This note follows a minibinder of 63 residues designed against a plant protein from Pentapetalae, annotated as a non-specific serine/threonine protein kinase. The sequence used here may be only one domain of it.

Target sequence: MSSLQEVKLSNNQLRFDISKIKLPSELSSLDLHGNLLIGSLTTIINSMTSSSSEVIDVSNNYISGHIPEFVEGSSLKVLNLGSNNISGSIPDSISNLIELEMLDISRNHIMGKIPSSLGQLQKLQWLDVSINEITGQIPGSLSQITNLKHASFRANRLCGEIPQTRPFNIFPPVAYAHNLCLCGKPLGPCKG

The site lies at the start of the target chain. Its strand, M1 to K8, presents an exposed edge. The loop from L9 to F16 follows, then K20 in a short helix, then a second loop from I21 to E26. The surface is mixed: L4, V7, L14, F16, I21, L23 and P24 are nonpolar, whereas E6, K8, K20, K22 and E26 carry charge.

Starting binder: MKKKYFEFKIDSPDPPEVKGRLSDRVPRLSSEEDREFFRELVKLIIESGESKITAIFKFRLEE

Computed backbone of the complex, before any changes:
């Protein structure tokens, strides 16, 4: 007897609505990246809430809708939603993904502000919110993410002072490029 | 506490209808959720109409 642990269907030409897929509750890894998939995230996200669920990668598809609310108790380490048609804002409940090591929501139509609760994700090593419509400031609370190795805020509508602590003040300028009015290292100083 | 895994790969599969036969070659699934997921997945692959897929399934073996 056996139990299904990992499903990888990446880099095919699959064309179906991901909201139709009901995942087994013990599935640890789902990788659907690089297909022609449509639909919204709610079913997949709500199905992967168990203590065994670690990886969701649905990047490079045509997925739409909003990022749903996240429940407590998640063991998720990787959430890759990059390069889709996702809209709406980043929910405050993102902080419930306390084991998260990688968050990529780049190349979508995400708007609103980066929630300060994102700073609670102390295990985060990779953060990519680039190429969206995100507004406001990069929250100072993100300085609490001391394990962060990579971040990109590129190509949004952000403004204000970049957190002036490591690692944010030593990321390359390209990580902050193409925003409205970001200032502080690694960019030029904020003007009084 | 090493766990045994079975990995099943589909490299150049026949049309999706043929993939139903592949269920005879994977380990017998221990839960109805797993069996239902696999059946539904095959239906969705057929719905996609793709003639070739690459897929990897990893199973934890029970003793």
């Amino acid at each position: 007897m056996s139990s299904l642990q990992e499903v990888k269907l990446s880099n095919n030409q699959l064309r179906f609505d991901i909201s139709k897929i009901k995942l087994p509750s013990e599935l640890s890894s789902l990788d659907l990246h690089g297909n022609l998939l449509i639909g919204s995230l709610t079913t997949i996200i709500n199905s992967m809430t168990s203590s065994s669920s670690e990886v969701i990668d649905v990047s490079n598809n045509y997925i739409s809708g909003h990022i749903p609310e996240f429940v407590e108790g998640s063991s998720l380490k990787v959430l890759n939603l990059g390069s889709n048609n996702i809209s709406g804002s980043i929910p405050d409940s993102i902080s419930n993904l306390i084991e998260l090591e990688m968050l990529d929501i780049s190349r979508n139509h995400i708007m609103g502000k980066i929630p300060s609760s994102l700073g609670q994700l102390q295990k985060l090593q990779w953060l990519d919110v680039s190429i969206n419509e995100i507004t406001g400031q990069i929250p100072g609370s993100l300085s609490q993410i001391t394990n962060l190795k990579h971040a990109s805020f590129r190509a949004n509508r952000l403004c204000g002072e970049i957190p002036q602590t490591r690692p944010f003040n030593i990321f390359p300028p390209v990580a902050y490029a193409h925003n409205l009015c970001l200032c502080g290292k690694p960019l030029g100083p904020c003007k009084g | 506490m090493k766990k045994k895994y079975f990995e099943f790969k589909i490299d150049s599969p026949d049309p999706p209808e043929v993939k139903g036969r592949l269920s005879d070659r994977v380990p017998r699934l221990s839960s109805e959720e797993d069996r239902e997921f696999f059946r539904e997945l095959v239906k969705l692959i057929i719905e996609s109409g793709e003639s070739k897929i690459t897929a990897i399934f990893k199973f934890r073996l029970e003793e």

The binder's second strand, roughly I53 to E62, pairs with the target strand through backbone hydrogen bonds. Its second helix, from about E33 to S48, covers the two loops, and R28 and S30 reach M1 and S2. Each step below tests one or two mutations on the incumbent, the best design so far. All structures and outcomes here are computed; no binding measurement supports them.

**Step 1: F59L**

The F59L variant of the binder is predicted to engage the target as strongly as the incumbent does, so the incumbent stays. F59, in the second strand, rests against the target's S3 and L4. L59 keeps L4 but loses S3, while the backbone of P27 gains a hydrogen bond to S2. Leucine is also nonpolar, which probably explains why it is tolerated beside L4.

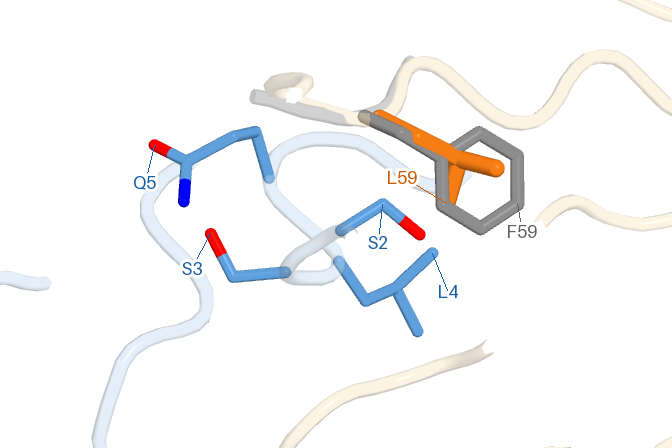
F59L in close-up, with the old side chain gray, the new one orange and target residues S2, S3, L4 and Q5 blue. Here and below, any dashes link polar atoms that lie close in one sampled model; the text counts only contacts that most of the models share.

**Step 2: R28K and D34L**

The predicted affinity of the R28K, D34L variant probably stays level with the incumbent's, and the pair is not carried forward. R28, in the first helix, touches M1 and makes backbone hydrogen bonds with S2; K28 keeps no steady contact. D34, in the second helix, hydrogen-bonds to the backbone of L4. L34 gives that up but touches both L4 and P24. The nonpolar gain may offset the polar losses, though the two effects cannot be separated.

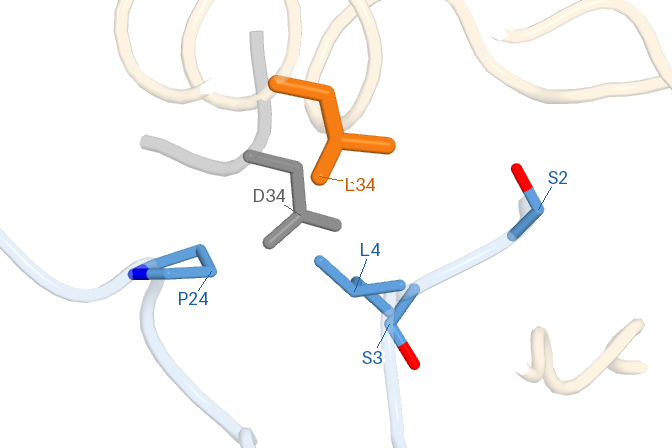
D34L in close-up, with target residues S2, S3, L4 and P24.

**Step 3: E47I and F59H**

Against the incumbent, E47I with F59H is predicted to leave a poorer binder, and the incumbent stays. Position 47, in the second helix, has no steady target contact before or after. H59 still touches L4 and gains a hydrogen bond to S2, but L44 loses its contact with K20. A more polar ring may suit the spot beside L4 less well than phenylalanine, but E47I could equally contribute.

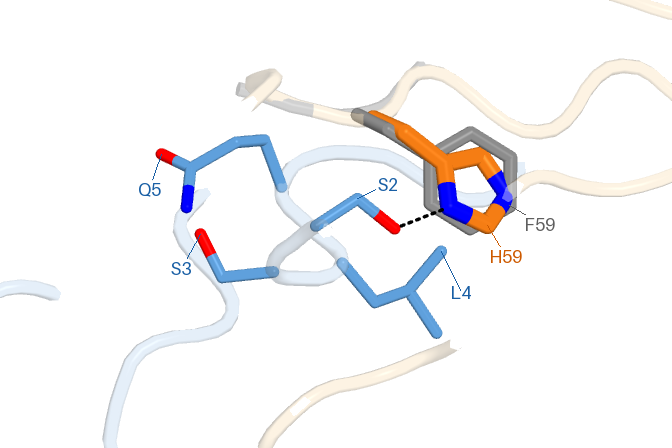
F59H in close-up, with target residues S2, S3, L4 and Q5.

**Step 4: E33D and R60P**

In this binder, E33D and R60P together are predicted to reduce binding greatly, and neither is kept. E33, early in the second helix, touches P24 and hydrogen-bonds to S25. R60, in the second strand, pairs with S3 through its backbone and lies against Q5. The model places the variant too uncertainly for its contacts to be read. Proline lacks the backbone N–H that strand pairing uses, so R60P is a likely contributor, but the share due to E33D is unknown.

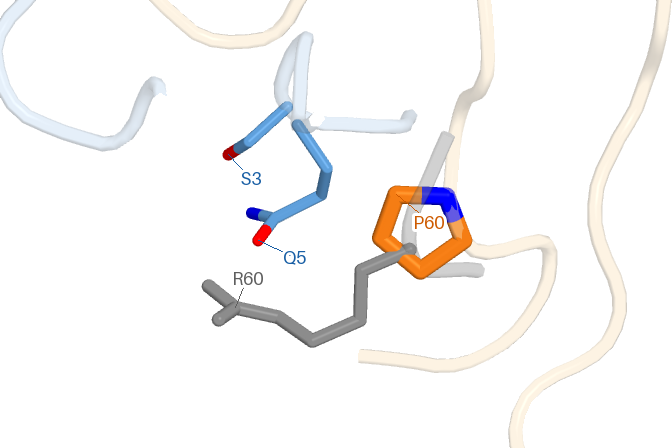
R60P in close-up, with target residues S3 and Q5.

**Step 5: F57A**

The F57A variant is predicted to engage the target far less strongly than the incumbent does, so the incumbent stays. F57, in the second strand, fills the space against L4 and V7. A57 makes only faint contact there, and I56 also loses its side-chain contact with K8, while I53 gains one with L14. The likely reason is size: alanine is too small to replace the nonpolar surface of phenylalanine.

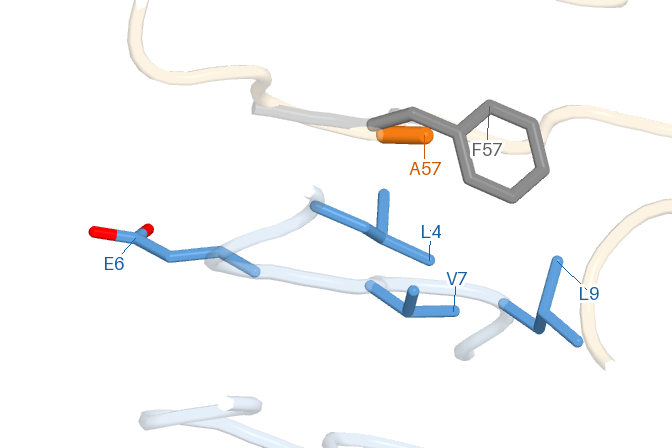
F57A in close-up, with target residues L4, E6, V7 and L9.

**Step 6: E50H**

The predicted affinity of the E50H variant probably stays level with the incumbent's, and the mutation is not carried forward. E50 sits in the loop between the second helix and second strand, against Q13. H50 keeps that contact, adds L14 and hydrogen-bonds to the backbone of Q13. These added contacts bring no predicted gain, and the contacts do not show why.

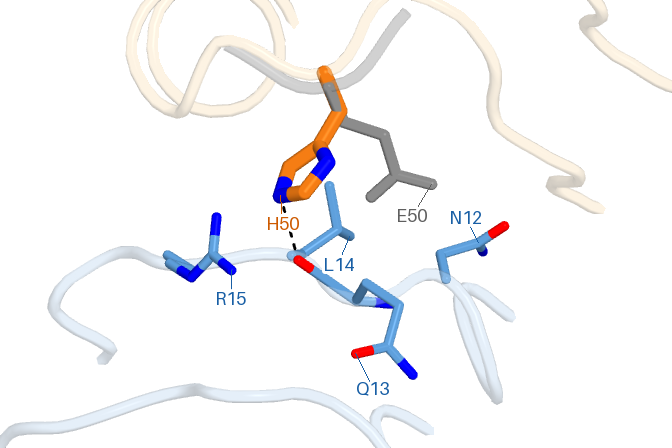
E50H in close-up, with target residues N12, Q13, L14 and R15.

**Step 7: S48V and K58E**

Against the incumbent, S48V with K58E is predicted to leave a far poorer binder, and neither is kept. S48, at the end of the second helix, touches L14 and R15 and hydrogen-bonds to the backbone of R15. K58, in the second strand, forms a salt bridge with E6. No reliable placement is available for the variant. K58E would set a negative charge near the negative E6, a plausible cause of the drop, but S48V is not tested separately.

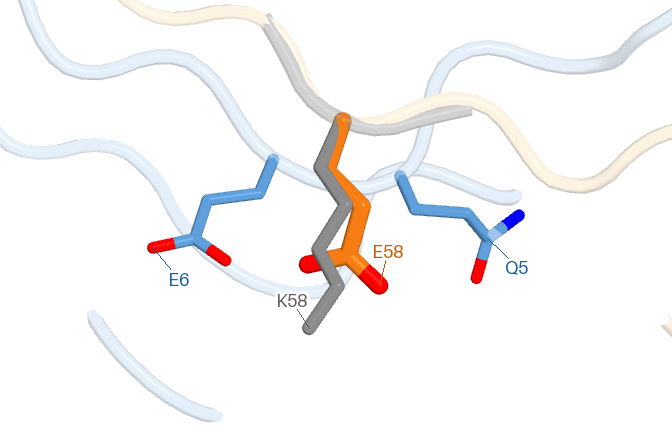
K58E in close-up, with target residues Q5 and E6.

**Step 8: F57D**

In this binder, F57D is predicted to reduce binding greatly, and the incumbent stays. F57 again starts against L4 and V7, and the model finds no dependable position for the variant. Aspartate is small and charged, so it probably cannot replace an aromatic ring on this nonpolar patch. That agrees with the large predicted loss for alanine here.

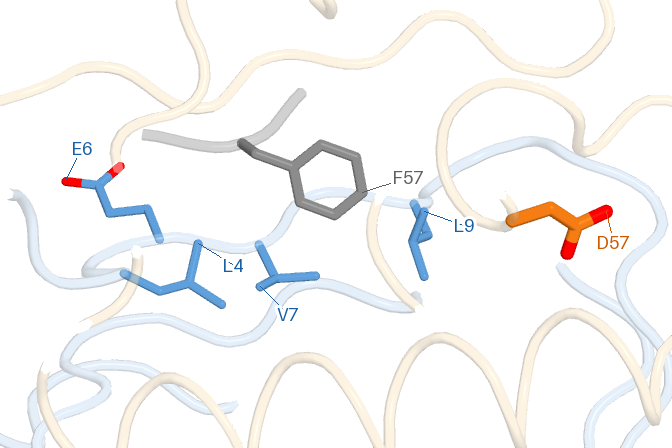
F57D in close-up, laid onto the earlier design's pose, with target residues L4, E6, V7 and L9.

**Step 9: D34E**

The D34E variant is predicted to engage the target as strongly as the incumbent does, so no change is carried forward. D34 touches L4 and hydrogen-bonds to its backbone. E34 keeps the hydrogen bond and shifts its other contact to S3. The two side chains share the same charge and differ by little in length, which probably explains the level result.

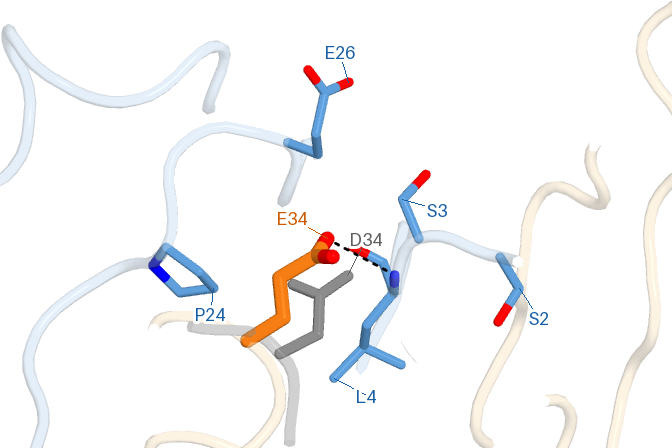
D34E in close-up, with target residues S2, S3, L4, P24 and E26.

**Step 10: R60K**

The predicted affinity of the R60K variant probably stays level with the incumbent's, and R60 remains. K60 keeps the backbone pairing with S3 and the contact with Q5, losing only the extra hydrogen bond to S3. Both residues are long and positively charged, so the exchange is probably mild.

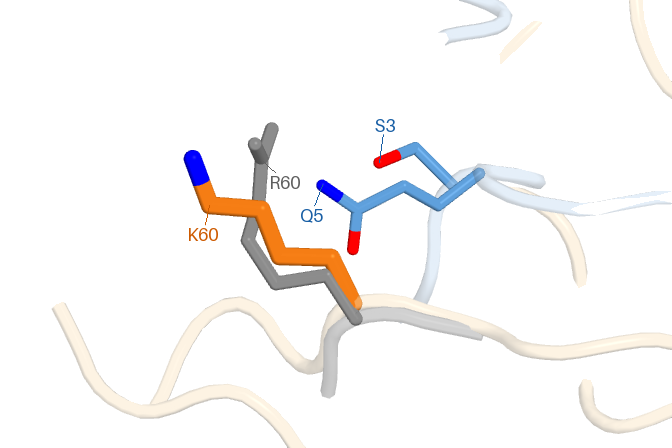
R60K in close-up, with target residues S3 and Q5.

**Step 11: Y5E**

Against the incumbent, Y5E is predicted to leave the binder unchanged in strength, and it is not adopted. Y5, in the first strand, only grazes Q5 of the target, and E5 has no steady contact. With so little contact to lose, a level result is unsurprising.

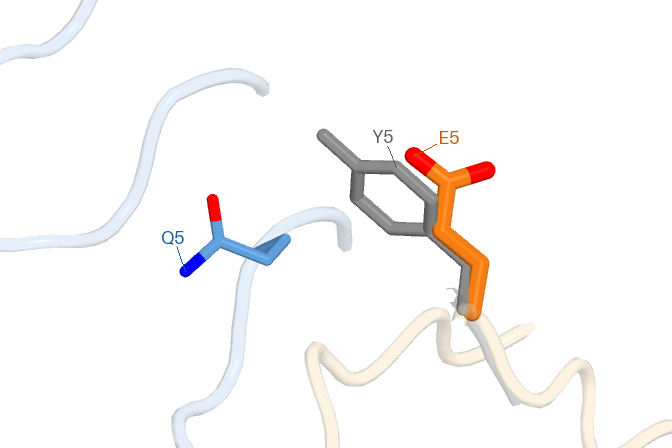
Y5E in close-up, with target residue Q5.

**Step 12: E47Q**

In this binder, E47Q is not predicted to alter binding, and the incumbent stays. Neither E47 nor Q47 holds a steady target contact. Removing the charge therefore probably matters little at this position.

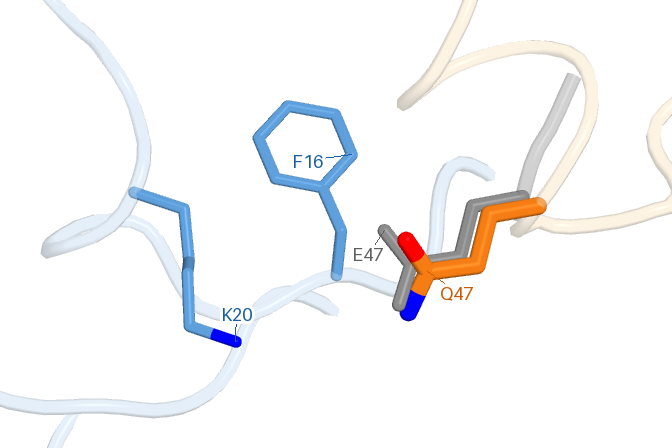
E47Q in close-up, with target residues F16 and K20.

**Step 13: S48I**

The S48I variant is predicted to engage the target more strongly than the incumbent does, and it becomes the new incumbent. S48 touches L14 and R15 and hydrogen-bonds to the backbone of R15. I48 gives up the hydrogen bond and settles against L14. Elsewhere, L29 gains L4, while L44 loses K20. A larger nonpolar side chain probably suits L14 better than small, polar serine.

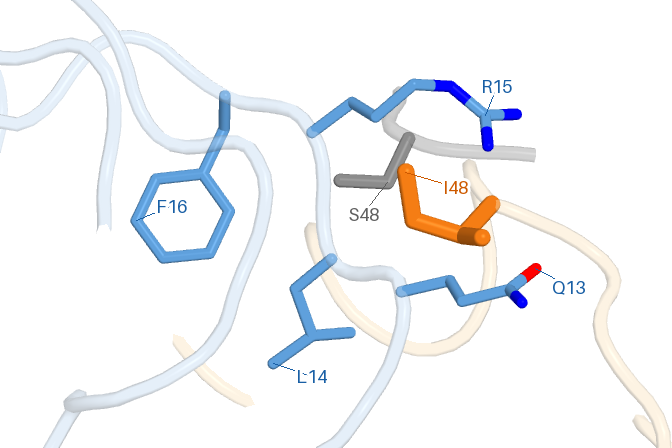
S48I in close-up, with target residues Q13, L14, R15 and F16.

**Step 14: I56E**

The predicted affinity of the I56E variant probably sinks below the incumbent's, so I56 stays. In the second strand, I56 pairs with K8 through its backbone and rests against its side chain. E56 keeps both contacts, although L29 loses L4. Opposite charges near K8 might seem helpful, but the contacts do not explain the loss.

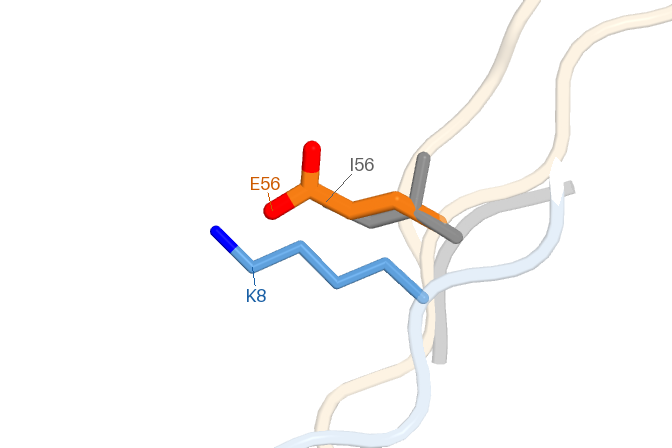
I56E in close-up, with target residue K8.

**Step 15: E62M**

Against the incumbent, E62M is predicted to leave the binder unchanged in strength, and it is not adopted. E62, near the end of the second strand, pairs with M1 through its backbone. M62 keeps that pairing and adds a contact with S2, while I53 gains N12. The preserved backbone pairing probably matters more here than the side chain.

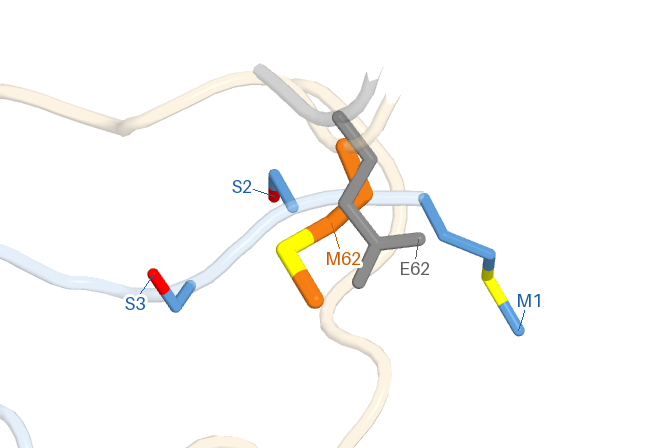
E62M in close-up, with target residues M1, S2 and S3.

**Step 16: I56A and L61E**

In this binder, I56A and L61E together are predicted to reduce binding greatly, and neither is kept. A56 keeps the backbone pairing with K8 but loses the side-chain contact. Position 61 only grazes M1 and S2 before and after. R28 also loses contacts with M1 and S2. Alanine's smaller nonpolar surface may contribute, but L61E cannot be excluded.

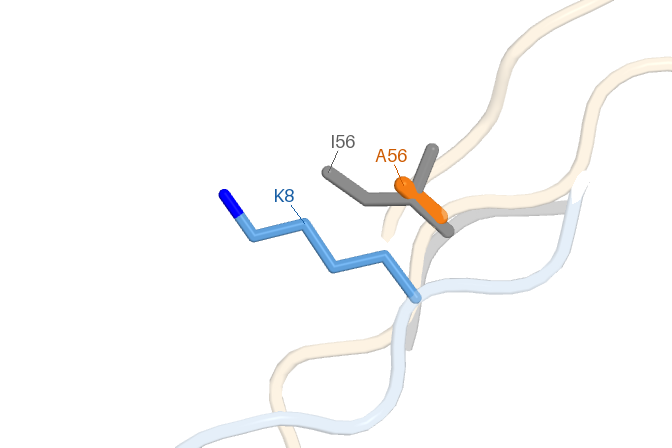
I56A in close-up, with target residue K8.

**Step 17: S31R and E40Q**

The variant with S31R and E40Q is predicted to engage the target more strongly than the incumbent does, and both mutations are carried forward. S31, in the loop before the second helix, and E40, within that helix, have no steady contact beforehand. R31 forms a salt bridge with E26, hydrogen-bonds to S25 and touches S3. Q40 touches K22 and hydrogen-bonds to its backbone. R28 loses its contacts with M1 and S2, and E62 now lies near the like-charged E26. Opposite charge at E26 probably helps, but the gain cannot be divided between the mutations.

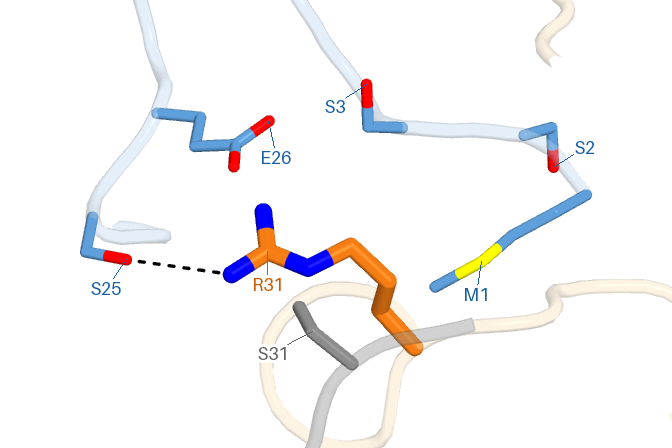
S31R in close-up, with target residues M1, S2, S3, S25 and E26.

**The final design**

Final binder: MKKKYFEFKIDSPDPPEVKGRLSDRVPRLSREEDREFFRQLVKLIIEIGESKITAIFKFRLEE

The best design carries S31R, E40Q and S48I, and is predicted to bind far better than the starting binder.

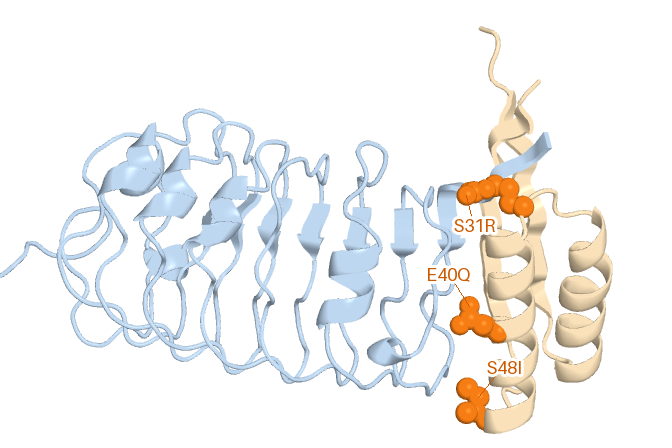
The whole final complex, with the target pale blue, the binder pale orange and the side chains that differ from the start shown as orange spheres.

**What this target wants from a binder**

The predictions favor a strand that pairs with the target's M1 to K8 edge, backed by a helix over its loops. At position 57, they favor a large aromatic side chain against L4 and V7; alanine and aspartate both carry large predicted losses. Position 59 accepts leucine as well as phenylalanine, while histidine is doubtful because it was tested only alongside E47I. Position 56 favors isoleucine over glutamate, and alanine is suspect but was tested only with L61E.

Near L14, position 48 favors isoleucine over serine; valine remains unresolved. Charge should complement the target: K58 faces E6, and R31 faces E26, although the benefit of R31 is not separated from that of Q40 beside K22. Position 60 accepts arginine or lysine, while proline is best avoided in this paired strand, with some doubt because E33D accompanied it.

Other positions look more forgiving. Position 34 accepts aspartate or glutamate, and leucine was level when paired with R28K. Position 50 accepts glutamate or histidine, and position 62 glutamate or methionine. Changes at positions with little contact, such as Y5E and E47Q, bring no predicted gain. An added contact is not a sure improvement either, as E50H shows.